# An antibody Fv against microsporidian peptidyl-tRNA hydrolase

Target, peptidyl-tRNA hydrolase from Microsporidia: MAFVQYILLRDDLNFSRGALVAQACHSSVCSIEKYRGHPDTIEYLRDLKSMAKIVLKIGEKDVKETESYLVAKGIDHTVWIESPENIPTCISLRPYSRDQIPEVVEYFRRFRLFA

Starting antibody Fv: VH: QVQLPESGPRLVKPSETLSLTCSVSGESISLSSSIATWIRQHPGKGLEWIGNINSLGVTKYSPSLKTRLTISIDTSKNQFYLRLNSATAADTAVYYCARAGSERKNGKIVLLDMYVWGQGTTVTVSS VL: DIVMTQSPLSLPVTPGEPASISCRSSQSVLSRYEKIHLDWYLQKPGQSPQLLIYLASNRVSGVPDRFSGSGSGTYFTLKISRVEAEDVGVYYCMQRLQVPPTFGQGTKVEIK

Residues are numbered sequentially along each chain. All structures and outcomes described here are computed; none is measured.

The site joins an acidic loop of the target, carrying Asp11, Asp12 and Asn14, to a patch around Glu60, Val63 and Lys64 and a stretch from Ile81 to Pro88. Heavy-chain CDR-H3 lies along the loop, CDR-H1 faces the patch, and CDR-H2 meets target Lys64 and Asn86. Light-chain CDR-L1 reaches target Ala19 and Pro84. Each variant is made from, and compared with, the best design so far, called the incumbent.

## Heavy-chain p.Lys108Phe

This variant ranks far lower. Heavy-chain Lys108, in CDR-H3, hydrogen-bonds to the backbone of target Asp11 and lies against Asp12, Leu13 and Asn14. Phenylalanine offers neither a side-chain donor nor a positive charge to this acidic loop, a plausible explanation, although the variant yields no reliable complex to inspect.

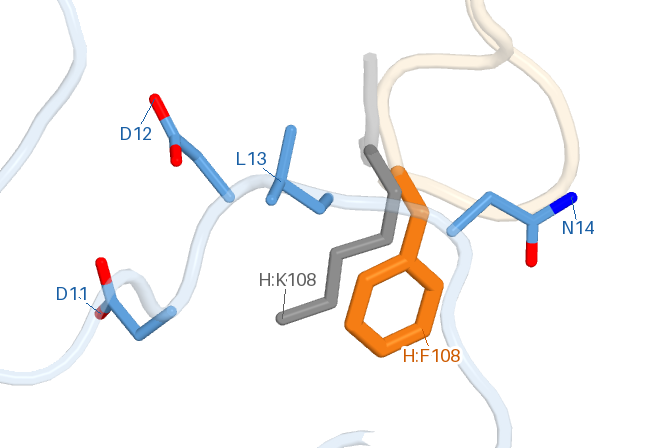
Heavy-chain p.Lys108Phe beside target Asp11 to Asn14, with the old side chain gray, the new one orange and target residues blue. The close-ups each come from a single predicted structure, whose polar contacts are dashed; the text goes by what most predictions agree on, which may be fewer bonds.

## Heavy-chain p.Tyr115Glu

Predicted binding is essentially unchanged. Neither side chain at this CDR-H3 position keeps a steady contact with the target, which probably explains the indifference. The starting design remains the incumbent.

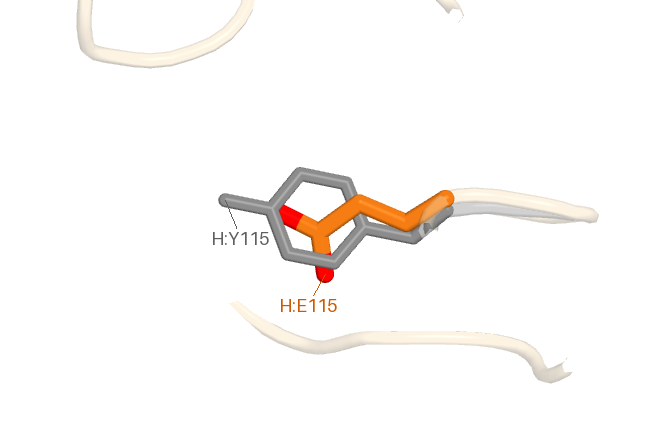
Heavy-chain p.Tyr115Glu, with no target residue near enough to be drawn.

## Heavy-chain p.Ser32Phe

The mutation is predicted to be strongly deleterious. Heavy-chain Ser32, in CDR-H1, nestles against target Glu60, Val63 and Pro88, hydrogen-bonding to Arg10 and the Glu60 backbone. Phenylalanine only grazes Arg10 and Glu60, and heavy-chain Ile109 also loses its packing against target Glu60. The ring seems too large for the space.

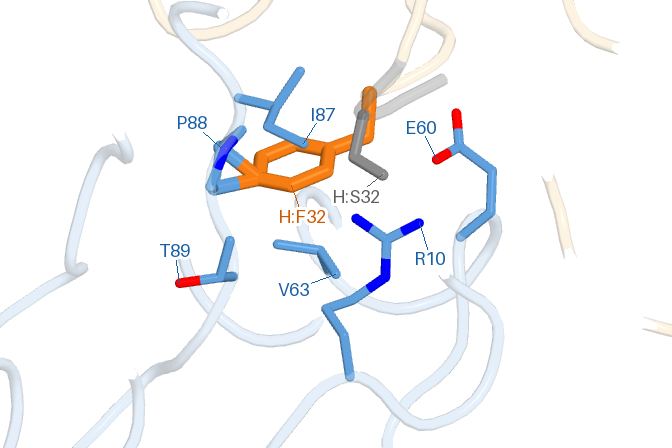
Heavy-chain p.Ser32Phe among target Arg10, Glu60, Val63 and Pro88.

## Heavy-chain p.Ser32Tyr + p.Leu56Arg

Predicted binding is greatly reduced. Heavy-chain Tyr32 packs against target Val63, Lys64 and Pro88 and hydrogen-bonds to Glu67, but gives up the serine's bonds. In CDR-H2, Arg56 trades the leucine's contacts with target Lys64 and Pro88 for packing on Val79 and a salt bridge to Glu67. Heavy-chain Ser55 and Val58 lose contacts too, suggesting a displaced loop. Bulk at position 32 is again suspect, but the two effects cannot be separated.

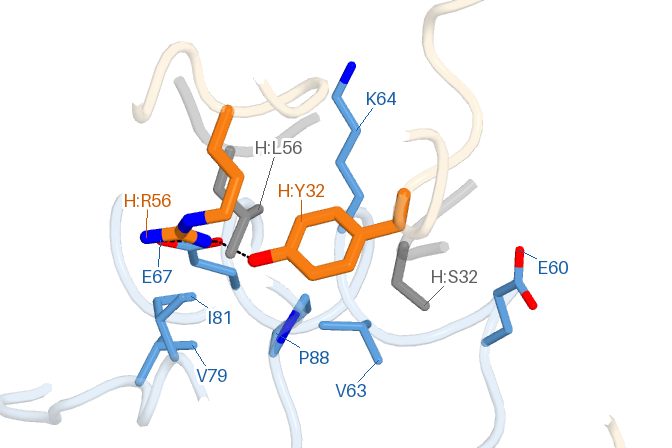
Heavy-chain p.Ser32Tyr + p.Leu56Arg near target Val63, Lys64, Glu67, Val79 and Pro88.

## Light-chain p.His37Leu

The variant ranks lower. Histidine and leucine at this CDR-L1 position both rest on target Pro84, so the contacts leave the loss unexplained. A flat ring may suit proline better than a branched chain does.

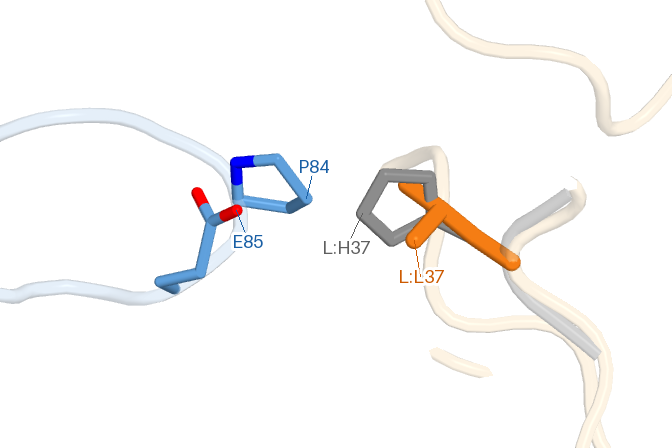
Light-chain p.His37Leu beside target Pro84 and Glu85.

## Heavy-chain p.Ser33Asn

This mutation is predicted to be neutral and is not kept. The CDR-H1 serine hydrogen-bonds to target Glu60; asparagine preserves that bond, packs against the same residue and also bonds to Arg10. Extra polar contacts may only repay the cost of stripping water from the amide.

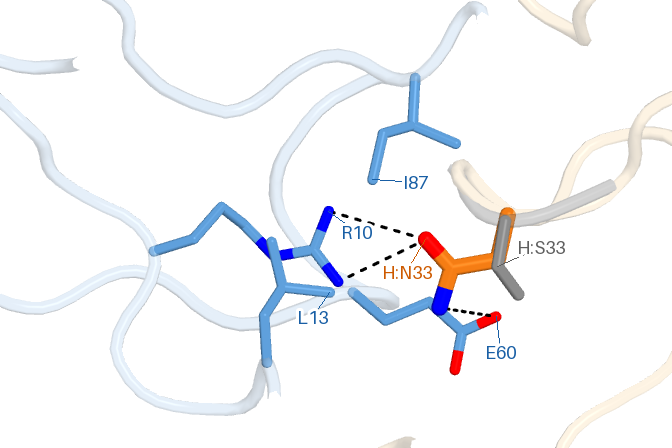
Heavy-chain p.Ser33Asn near target Arg10 and Glu60.

## Light-chain p.Arg32Tyr

The mutation is predicted to be severely damaging, and no dependable binding arrangement emerges. Light-chain Arg32, in CDR-L1, merely brushes target His26, too little contact to explain so large an effect.

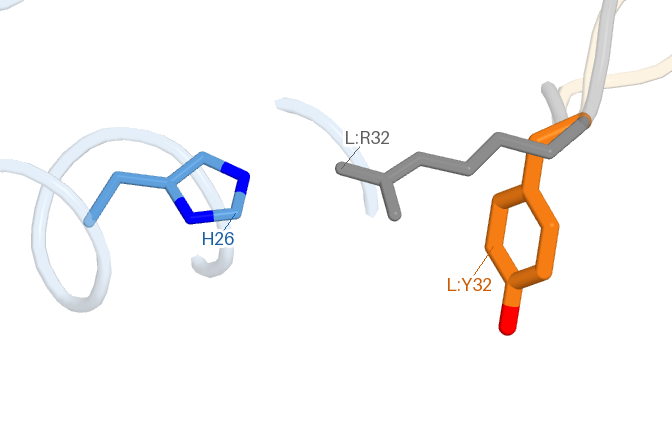
Light-chain p.Arg32Tyr, overlaid on the earlier design's pose, near target His26.

## Heavy-chain p.Leu31Ile

The substitution is predicted to be tolerated, without gain. The CDR-H1 leucine packs against target Glu60, whereas isoleucine scarcely reaches it. That packing appears to contribute little, and the incumbent stands.

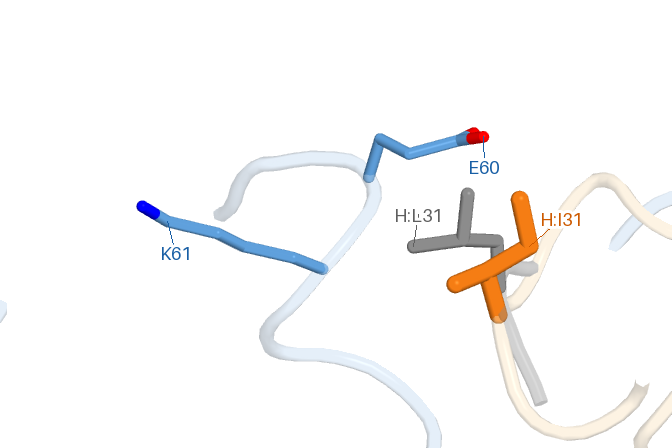
Heavy-chain p.Leu31Ile beside target Glu60 and Lys61.

## Heavy-chain p.Ser32Ala

Predicted binding is improved, and this variant becomes the incumbent. Alanine gives up the serine's bond to target Arg10 and its contact with Pro88, but still packs against Glu60 and Val63 and forms a backbone-to-backbone hydrogen bond with Glu60. Together with the aromatic variants, this suggests that smallness matters more here than a hydroxyl: a methyl group can sit close without burying a polar atom.

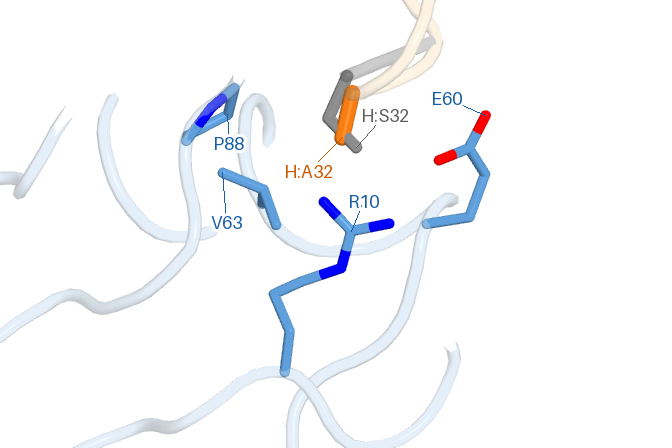
Heavy-chain p.Ser32Ala among target Arg10, Glu60, Val63 and Pro88.

## Heavy-chain p.Ser30Ile + p.Ser55Asn

The pair ranks far lower, with no trustworthy placement on the target. In the incumbent, heavy-chain Ser30 of CDR-H1 lightly touches target Lys64, and Ser55 of CDR-H2 bonds to it through the backbone. Larger residues might crowd that lysine, but neither mutation can be blamed individually.

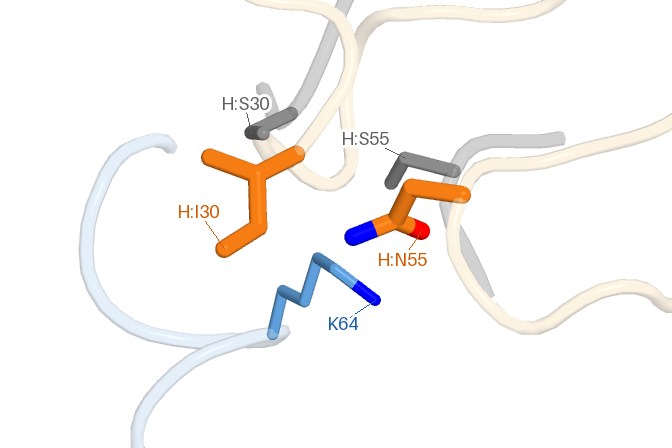
Heavy-chain p.Ser30Ile + p.Ser55Asn, overlaid on the earlier design's pose, around target Lys64.

## Light-chain p.Arg32Tyr, with heavy-chain Ala32 in place

Predicted binding is again sharply reduced, and the complex is again uncertain. In this incumbent, light-chain Arg32 forms a salt bridge with target Glu82, which tyrosine cannot reproduce. The earlier loss occurs without that bridge, however, so overall charge or loop shape may matter more than the pairing itself.

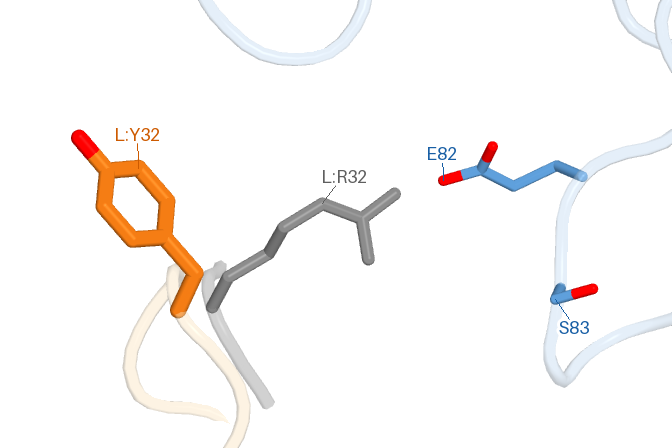
Light-chain p.Arg32Tyr, overlaid on the earlier design's pose, near target Glu82 and Ser83.

## Heavy-chain p.Ile109Glu + light-chain p.Leu97Trp

This combination is predicted to be deleterious. Heavy-chain Ile109, in CDR-H3, pairs its backbone with target Asp12 and Asn14 and packs against Asp12 and Glu60. Glutamate keeps the backbone bonds and gains a salt bridge to Arg10, but sits close to both acidic residues. In CDR-L3, light-chain Trp97 packs on target Pro84, which the leucine hardly touches. Repulsion plausibly outweighs these gains, though neither mutation is tested alone.

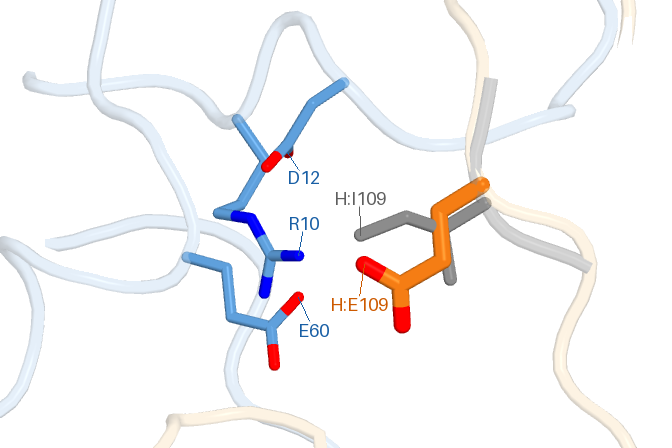
Heavy-chain p.Ile109Glu among target Arg10, Asp12 and Glu60.

## Light-chain p.Tyr33Val

The variant ranks far lower and settles into no convincing complex. Light-chain Tyr33, in CDR-L1, rests against Ala19 on a target helix. Valine is probably too short to cover that surface, and its branching may also alter the loop.

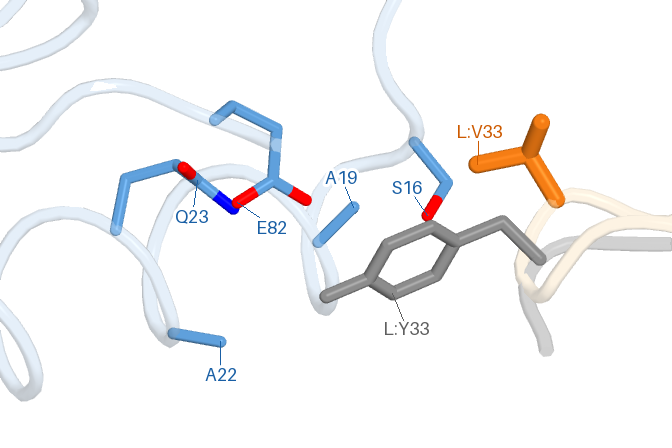
Light-chain p.Tyr33Val, overlaid on the earlier design's pose, near target Ala19, Ala22 and Gln23.

## Heavy-chain p.Ser102Lys + light-chain p.His37Phe

The variant ranks higher, and both mutations pass into the new incumbent. Heavy-chain Ser102, in CDR-H3, has no stable target contact, whereas lysine reaches Glu60 to form a salt bridge. Light-chain Phe37 retains the histidine's packing on target Pro84 and extends it to Glu85. Light-chain Lys35 also gains a salt bridge to target Glu85, and heavy-chain Ser33 a hydrogen bond to target Arg10. Complementary charge and a broader ring are both credible causes, but their shares are unknown.

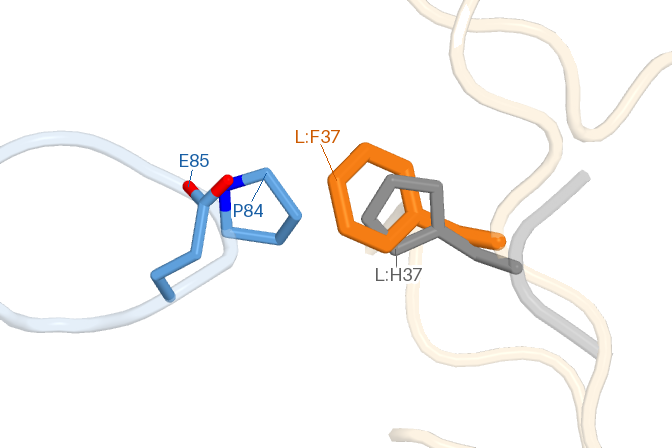
Light-chain p.His37Phe beside target Pro84 and Glu85.

## Heavy-chain p.Leu31Asp

The mutation is predicted to be neutral, so the incumbent stays. Like leucine, aspartate lies against target Glu60 and Lys61. It adds a salt bridge to the lysine but brings a negative charge near the glutamate, and the two effects may cancel.

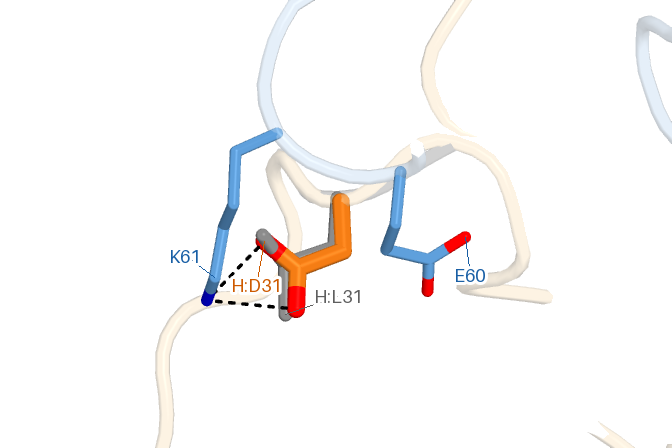
Heavy-chain p.Leu31Asp beside target Glu60 and Lys61.

## Heavy-chain p.Asn54Gln + p.Ile109His

Predicted binding is greatly reduced, with no reliable arrangement on the target. Heavy-chain Asn54, in CDR-H2, hydrogen-bonds to both the side chain and backbone of target Asn86, a geometry that the longer glutamine could upset. Histidine may fit poorly where heavy-chain Ile109 packs against target Asp12 and Glu60. Either mutation, or both, could be responsible.

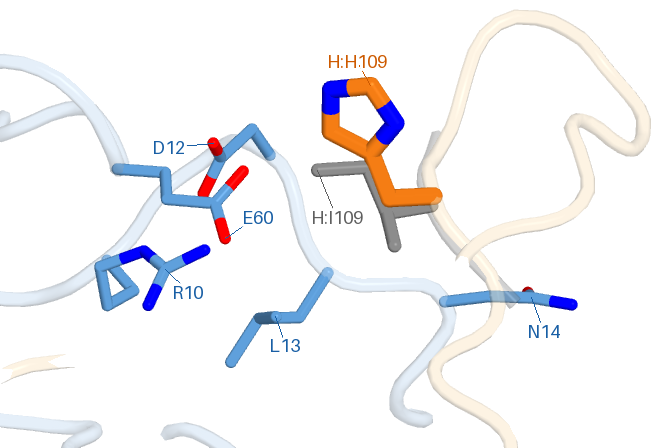
Heavy-chain p.Ile109His among target Arg10, Asp12, Asn14 and Glu60.

## What the target asks of a binder

The best design carries heavy-chain p.Ser32Ala + p.Ser102Lys and light-chain p.His37Phe. It ranks far higher than the start, and its interface is predicted with confidence.

Final antibody Fv: VH: QVQLPESGPRLVKPSETLSLTCSVSGESISLASSIATWIRQHPGKGLEWIGNINSLGVTKYSPSLKTRLTISIDTSKNQFYLRLNSATAADTAVYYCARAGKERKNGKIVLLDMYVWGQGTTVTVSS VL: DIVMTQSPLSLPVTPGEPASISCRSSQSVLSRYEKIFLDWYLQKPGQSPQLLIYLASNRVSGVPDRFSGSGSGTYFTLKISRVEAEDVGVYYCMQRLQVPPTFGQGTKVEIK

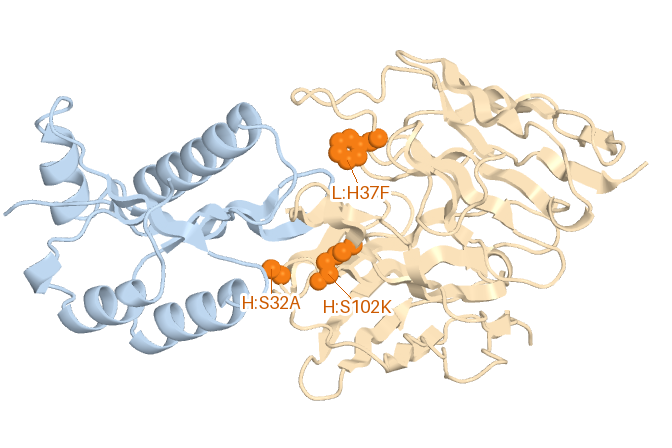
The final complex, with the target pale blue, the antibody pale orange and side chains that differ from the start as orange spheres.

The predictions favor a small side chain at heavy-chain position 32, against target Glu60 and Val63, and positive charge toward the target's acidic groups: heavy-chain Lys108 at the Asp11 loop and, probably, Lys102 at Glu60. In the light chain, they favor retaining Arg32, with aromatic rings at position 33 against target Ala19 and position 37 against Pro84. Heavy-chain Asn54 at target Asn86 and Ile109 along the acidic loop appear worth preserving, although each is changed only in combination.

Heavy-chain positions 31, 33 and 115 tolerate the substitutions tried. The changes to avoid, on these predictions, are bulk at heavy-chain position 32, aromatic replacements for heavy-chain Lys108 or light-chain Arg32, aliphatic replacements for the two light-chain rings and, more tentatively, an acid between target Asp12 and Glu60.